Nanobody design against a LysR family regulatory protein

The target is a regulatory helix-turn-helix protein of the LysR family from Pasteurellaceae, and the sequence may represent just one domain. The site is almost entirely helical and mixes aliphatic side chains with polar and charged ones.

Target sequence: MQKTDELRTIVSFIQASQAGSFTQAAEVLGLTPAAVSKNVSTLEKSLGVRLFNRTTRSLSLTNEGKQFAEQAKIAVELLTQASENLRQANIAPCQRPIATS

Starting nanobody: QVQLVESGGGLVQPGGSLRLSCAASGINLSFGTAGWYRQAPGKQRELVARSVDPLITDYADSVKGRFTISRDNDKSTVYLQMNSLKPEDTAVYYCNIKWGVKSEKKVLDSWGQGTQVTVSS

Folding the sequences together gives this model.
């Protein structure tokens, strides 16, 4: 699994926990509900734990899911801020280095 | 009631730059999807740039390398930096934000009223 695919499984999990359903998370992400469910299952297999309880009507987090969601949100927020700092800096044209010798 | 307020549009010469802002007071943008869309007269509204929280951005091919979407989550504000503007970029630009509301198991989908960008000499 590529590293970007791993990040997308985490993003799918976070969105599903935020929205309370795979269908609604898919709407936010521009994915299908099946893709979101697959991403969450891939994440669970990768971690060796279940993150959501098995219910038929709504999602609820397991204890492991709550702990991971808290830490994952912080980590993703830090990555987002780092990326946004670079994107905002990318407004100015790149200047050539001044030659020294 | 979430209110999206766009600003920063205006008249600019070709090759110029504008920075659009979308203030989304009362929303935590950290895990929402924010986007900019545009609609020129007689055309369908099209995606310009989309920031999928947290790490994914999409751009229309026509704006790649010239436009940059960004956000400042502390200010609940989404930006679109538009560089090297062309006459074909003339349109009304709309901010869109989607986010999940866990307590109501809903996705909120809000649009601004639009800001005009005109690129002409």
């Amino acid at each position: 699994m590529q590293k970007t695919d791993e990040l997308r499984t985490i993003v799918s999990f976070i969105q599903a926990s935020q929205a309370g359903s795979f269908t609604q998370a898919a709407e936010v992400l521009g994915l299908t509900p099946a893709a979101v469910s697959k991403n969450v299952s891939t994440l669970e297999k990768s971690l060796g734990v279940r993150l959501f309880n098995r219910t038929t009507r709504s999602l609820s987090l397991t204890n492991e899911g709550k702990q991971f969601a808290e830490q994952a949100k912080i980590a993703v927020e830090l990555l987002t801020q780092a990326s946004e700092n670079l994107r905002q800096a990318n407004i100015a044209p790149c200047q050539r280095p001044i030659a020294t010798s | 009631q979430v209110q999206l307020v766009e600003s920063g549009g205006g008249l600019v010469q070709p090759g110029g730059s504008l920075r659009l802002s979308c203030a989304a007071s009362g929303i935590n943008l950290s895990f929402g999807t924010a986007g900019w869309y545009r609609q020129a007269p007689g055309k369908q509204r099209e995606l310009v740039a989309r920031s999928v929280d947290p790490l994914i951005t999409d751009y229309a091919d026509s704006v790649k390398g010239r436009f940059t979407i960004s956000r400042d989550n502390d200010k609940s504000t989404v930006y679109l930096q538009m560089n090297s503007l062309k006459p074909e970029d003339t349109a009304v630009y709309y901010c869109n934000i989607k986010w999940g509301v866990k307590s109501e198991k809903k996705v909120l989908d809000s649009w601004g009223q639009g800001t005009q960008v005109t690129v002409s000499s």

All structures and binding outcomes described here are computed predictions rather than measurements. Residues are numbered sequentially along each chain, without an antibody numbering scheme. Every edit is to the nanobody, and each design is compared with the working design, the best so far.

1. Glycine in place of Pro54, in CDR2, is predicted to be beneficial and gives the new working design. The starting nanobody has no reliable placement, whereas Gly54 lies at the edge of target Thr80, Glu84 and Arg87. Such faint contact suggests that the benefit comes from backbone freedom or reduced bulk.

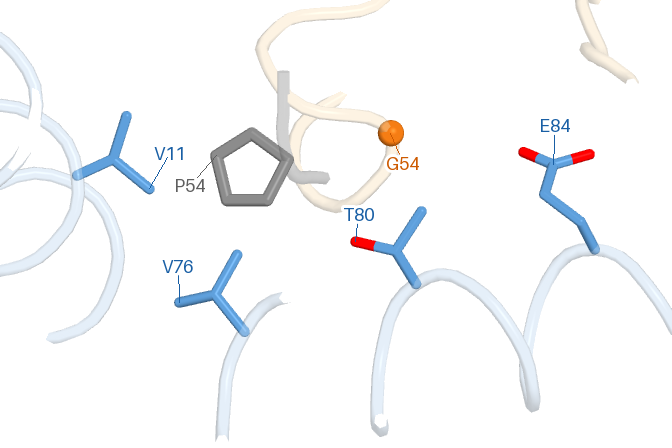
Glycine in place of Pro54 near Thr80 and Glu84, with the old side chain gray, the new residue orange and target residues blue. Each close-up shows one of several predicted models, with close polar atoms joined by dashes; some don't hold up in repeat predictions, and the text doesn't count them.

2. Methionine in place of Asp53 outperforms in silico and is kept. Aspartate touches target Val11 and hydrogen-bonds to Gln15. Methionine gives up that bond but lies against Val11, Ile14, Gln15 and Val76, retaining a backbone hydrogen bond to Thr80. A flexible hydrophobic chain probably suits this largely nonpolar patch, even though binder Phe31 leaves Val76.

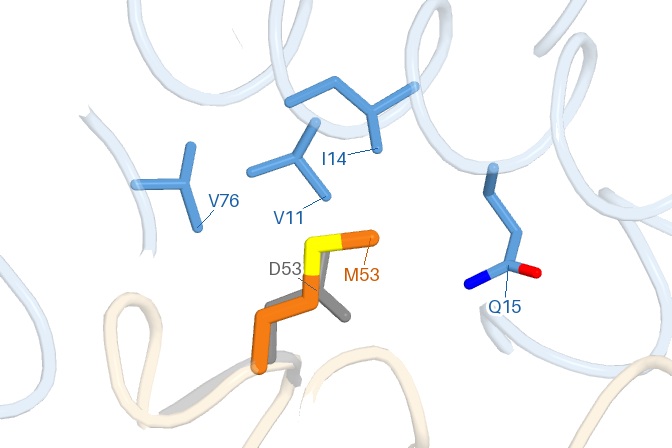
Methionine in place of Asp53, with target Val11, Ile14, Gln15 and Val76.

3. Leucine in place of Phe31, phenylalanine in place of Leu55 and threonine in place of Lys106 together give a predicted loss. In CDR1, residue 31 trades target Glu77 for Gln18. Residue 55 keeps Leu7 and Leu79 but loses Val76 and Thr80, and binder Ile56 leaves Leu7. Residue 106 remains peripheral. Poorer hydrophobic fit in CDR2 is a plausible cause, though not an isolated one.

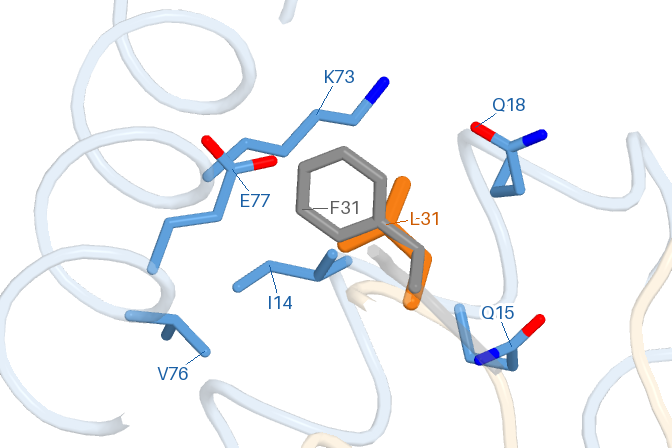
Leucine in place of Phe31, with target Ile14, Gln15, Gln18, Lys73 and Glu77.

4. Alanine in place of Val107, in CDR3, is predicted to be neutral and is not adopted. Valine rests against target Gln24, Glu27 and Val28, while alanine makes only a backbone hydrogen bond to Glu27. That bond and another, from the backbone of binder Arg71 to target Gln88, may offset the lost packing.

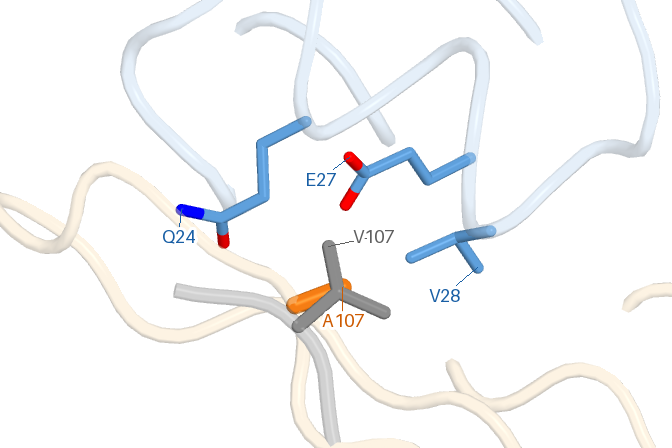
Alanine in place of Val107, with target Gln24, Glu27 and Val28.

5. Aspartate in place of Gly54 underperforms in silico. Glycine's backbone hydrogen bond to target Arg87 gives way to a salt bridge and contact with Thr80. However, the new carboxylate sits near target Glu84, as does binder Asp74. Binder Arg71 also loses Glu84, and Leu55 loses target Leu7. Repulsion and displacement may outweigh the salt bridge.

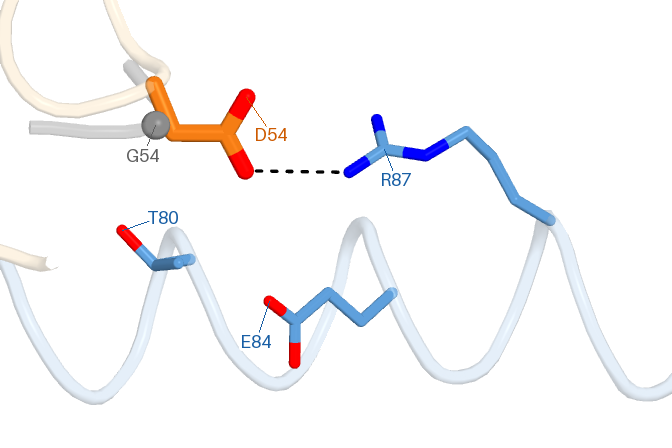
Aspartate in place of Gly54, with target Thr80, Glu84 and Arg87.

6. A predicted gain follows from arginine in place of Ser30, isoleucine in place of Gly100 and arginine in place of Lys105, and all are carried forward. Where glycine only grazes the target, Ile100 fits against Gln15, Gln18, Ala19 and Val28. Arg30 brushes target Glu77, and residue 105 keeps its backbone bond to Gln24. The added nonpolar contact is the likeliest contributor, although the edits are not separated.

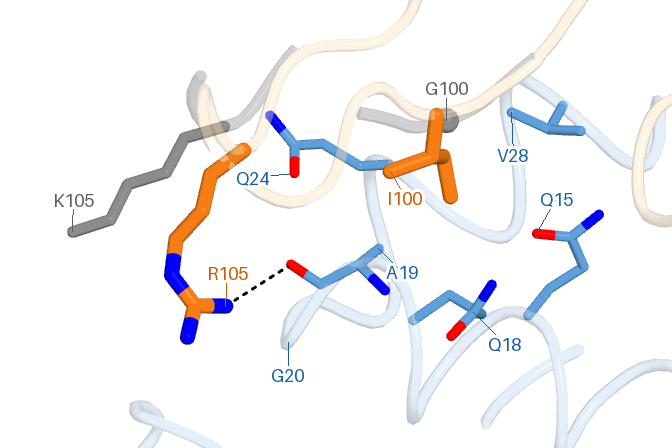
Isoleucine in place of Gly100 and arginine in place of Lys105, with target Gln15, Gln18, Ala19, Gln24 and Val28.

7. Isoleucine in place of Thr33 with histidine in place of Leu55 is predicted to be strongly deleterious. Isoleucine still touches target Val28 but lacks the hydroxyl that bonds to its backbone. Histidine, like phenylalanine earlier, loses Val76 and Thr80, and it brings polarity to a hydrophobic patch. Either edit could be responsible.

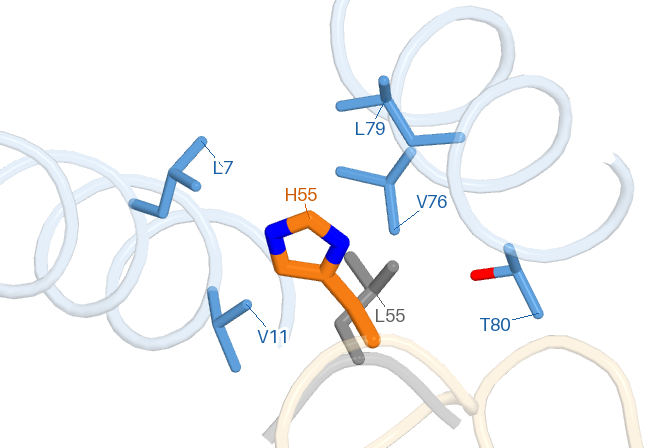
Histidine in place of Leu55, with target Leu7, Val76, Leu79 and Thr80.

8. Leucine in place of Ile56 with proline in place of Lys102 performs on a par in silico, so the working design stands. Leu56 adds target Leu7 to its contacts with Arg8 and Val11. Proline meets Gln18 and removes a positive charge near target Lys73. These apparent advantages may be cancelled as binder Phe31 loses Ile14 and Leu55 loses Thr80.

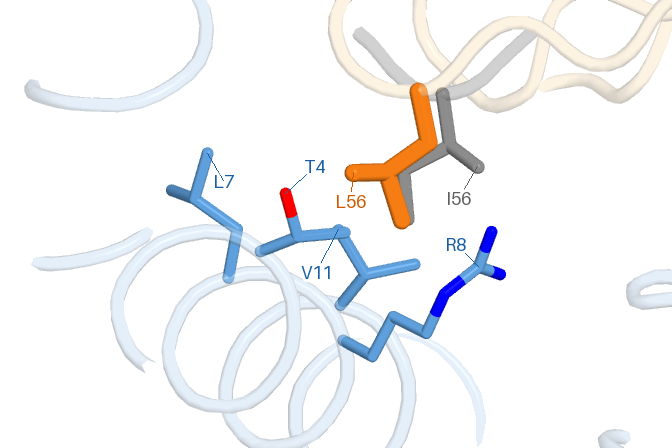
Leucine in place of Ile56, with target Leu7, Arg8 and Val11.

9. Combining leucine in place of Phe31, serine in place of Gly54 and leucine in place of Ile56 yields a predicted loss. Leu31 keeps its backbone bond to target Gln15 but leaves Ile14, Lys73 and Glu77, while residue 56 keeps its partners. Serine touches Thr80 and hydrogen-bonds to Glu84, yet the nanobody framework loses contact with target Arg87 and Ile91, suggesting a shifted pose.

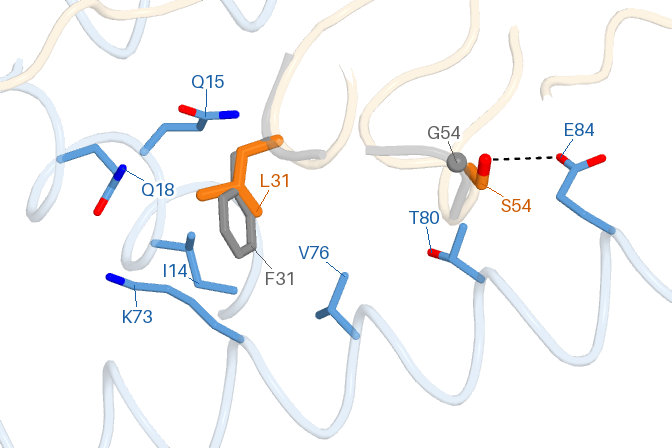
Leucine in place of Phe31 and serine in place of Gly54, with target Ile14, Gln15, Lys73, Thr80 and Glu84.

10. Leucine in place of Phe31, now alone, is predicted to be neutral and is not retained. It preserves the backbone bond to target Gln15 and contact with Lys73, exchanging Ile14 and Glu77 for Gln18. The aromatic ring thus seems dispensable, which points toward the accompanying edits in designs 3 and 9.

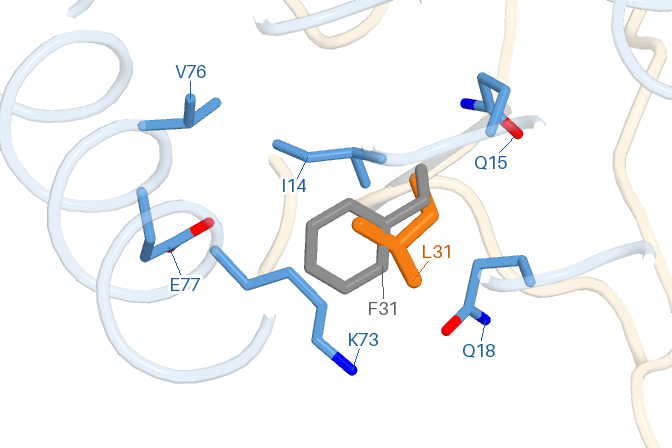
Leucine in place of Phe31, with target Ile14, Gln15, Gln18, Lys73 and Glu77.

11. Phenylalanine in place of Lys98, in CDR3, is predicted to be deleterious. The ring adds target Glu27 to the existing Val28 contact, but binder Leu55 loses Thr80. A rigid, uncharged group may suit this acidic neighbourhood less well than lysine, though the contacts offer no clear explanation.

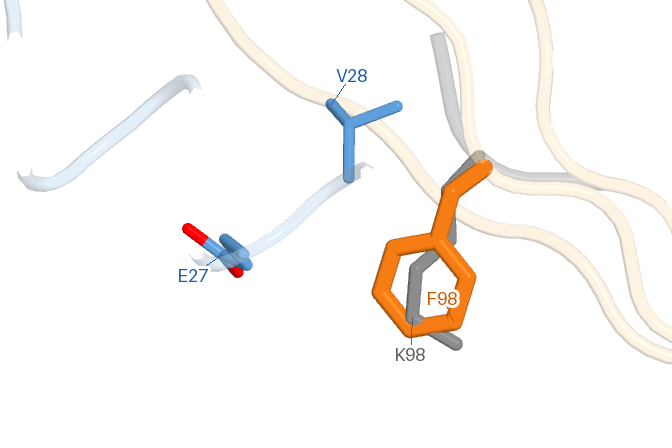
Phenylalanine in place of Lys98, with target Glu27 and Val28.

12. The design with glutamate in place of Thr33 and arginine in place of Lys98 underperforms in silico. Glutamate reaches target Val28 and Leu29 but forfeits the hydrogen bond to the Val28 backbone, while residue 98 still touches Val28. Binder Leu55 loses Leu7 and Ile56 loses Val11, so the longer side chains may be unseating CDR2.

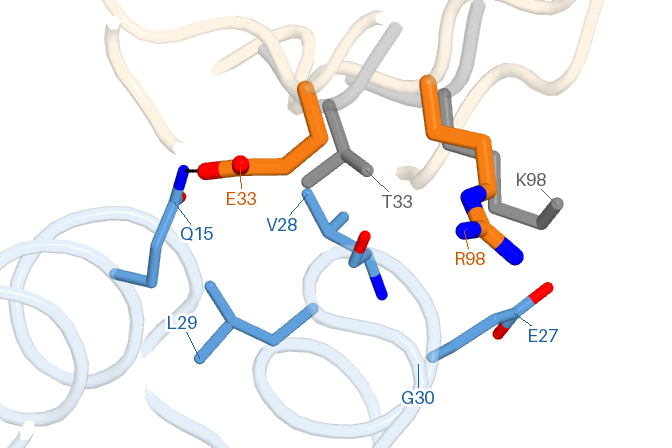
Glutamate in place of Thr33 and arginine in place of Lys98, with target Glu27, Val28 and Leu29.

13. Proline in place of Gly54, valine in place of Leu55 and aspartate in place of Ile56 produce a large predicted loss. Proline meets target Val76 and Thr80, while the shorter valine reaches only Leu7 and Val11. Aspartate gains a salt bridge to Arg8 but leaves Val11. Binder Met53 also loses Ile14 and its backbone bond to Thr80. The salt bridge appears unable to compensate for a disrupted hydrophobic cluster.

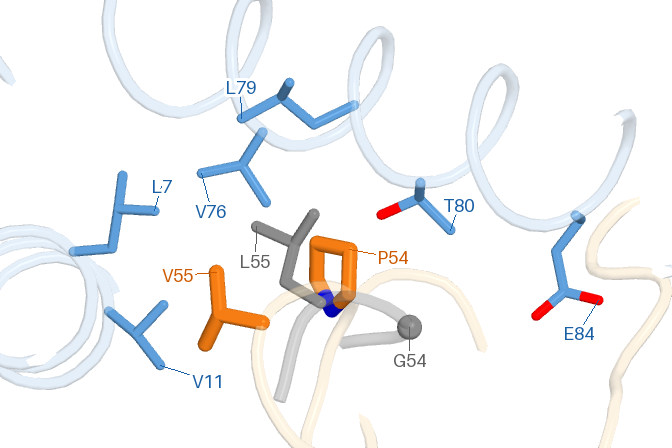
Valine in place of Leu55 and proline in place of Gly54, with target Leu7, Val11, Val76, Leu79 and Thr80.

14. Lysine in place of Trp99 with arginine in place of Lys106 outperforms in silico and becomes the working design. Before and after, these CDR3 positions only skim target Val28 and Gln24, respectively. Binder Ile100 gains contact with Gln24, hinting at a better-seated loop, but direct contacts do not explain the result.

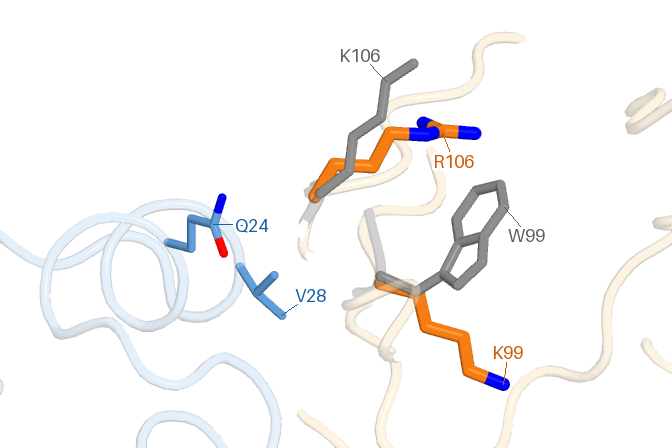
Lysine in place of Trp99 and arginine in place of Lys106, with target Gln24 and Val28.

15. Leucine in place of Ile56, on its own, brings no predicted change, and isoleucine stays. Both isomers lie against target Leu7, Arg8 and Val11, so branching seems to matter little here. With leucine tolerated singly at both 31 and 56, Ser54 becomes the main suspect in design 9.

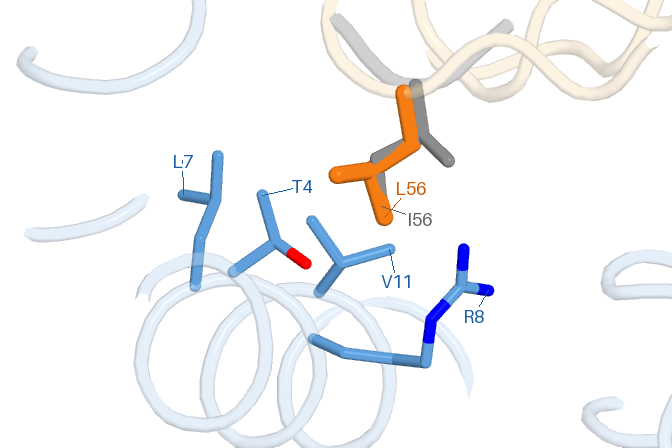
Leucine in place of Ile56, with target Thr4, Leu7, Arg8 and Val11.

16. Proline in place of Val52, lysine in place of Thr57 and asparagine in place of Lys99 are together predicted to be beneficial, and are kept. Proline turns a glancing contact with target Leu29 into a firm one. Where threonine merely brushes Arg87, lysine forms a salt bridge with Glu84, despite the nearby positive charge of Arg87. Residue 99 stays marginal. The CDR2 contacts plausibly outweigh binder Leu55 leaving Thr80 and Ile100 leaving Gln18, but no edit is isolated.

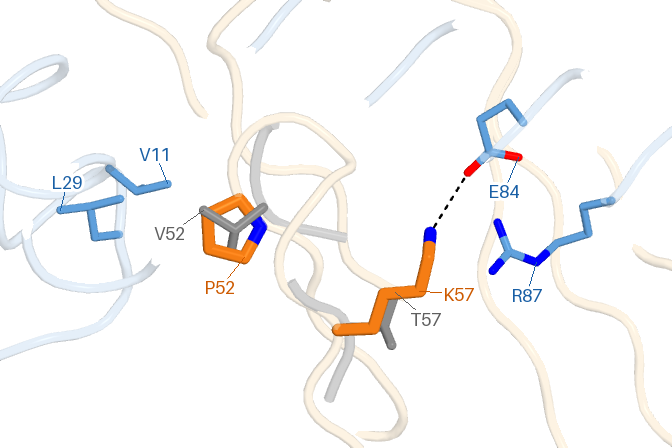
Proline in place of Val52 and lysine in place of Thr57, with target Val11, Leu29, Glu84 and Arg87.

17. Tryptophan in place of Arg105 is predicted to be neutral and is not adopted. The indole adds contact with target Ala19 and Gly20, and binder Leu55 regains Thr80. The backbone bond to Gln24 persists with lysine, arginine or tryptophan, suggesting that this position acts chiefly through its main chain.

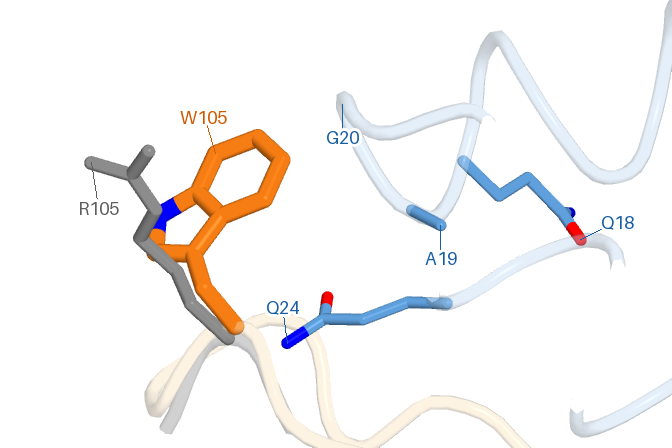
Tryptophan in place of Arg105, with target Ala19, Gly20 and Gln24.

Design 16 is the best overall. It far outperforms the starting nanobody in silico, and its interface is modelled with confidence.

Final nanobody: QVQLVESGGGLVQPGGSLRLSCAASGINLRFGTAGWYRQAPGKQRELVARSPMGLIKDYADSVKGRFTISRDNDKSTVYLQMNSLKPEDTAVYYCNIKNIVKSERRVLDSWGQGTQVTVSS

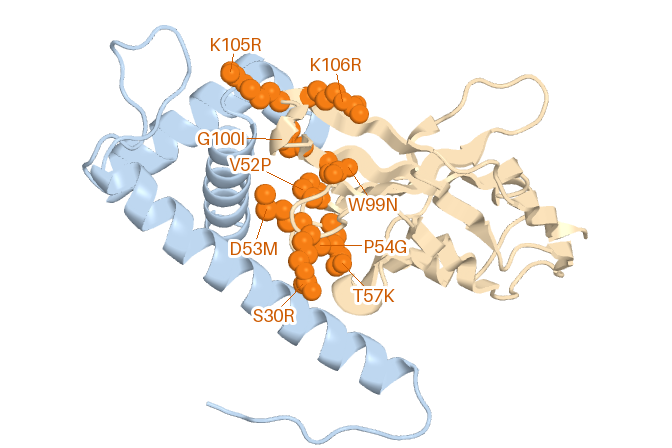
The final complex, with the target pale blue, the nanobody pale orange and side chains that differ from the start as orange spheres.

The predictions favor a hydrophobic CDR2 against target Leu7, Val11, Ile14, Val76 and Leu79, with methionine at binder position 53, leucine at 55 and isoleucine or leucine at 56. Glycine is preferred at 54. Around this core, the best design sets binder Pro52 against target Leu29 and pairs binder Lys57 and Asp58 with target Glu84 and Arg8, respectively.

Near target Val28, the predictions favor binder Thr33 with its hydrogen bond, Lys98 and an aliphatic residue at 100. Position 31 accepts phenylalanine or leucine, while 105 and 107 tolerate changes in size. They argue against an acid at 54 beside target Glu84 and phenylalanine at 98. Replacing Leu55 or Thr33 also looks unfavorable, although both are tested only alongside other edits, as does gaining a salt bridge at the expense of the hydrophobic core.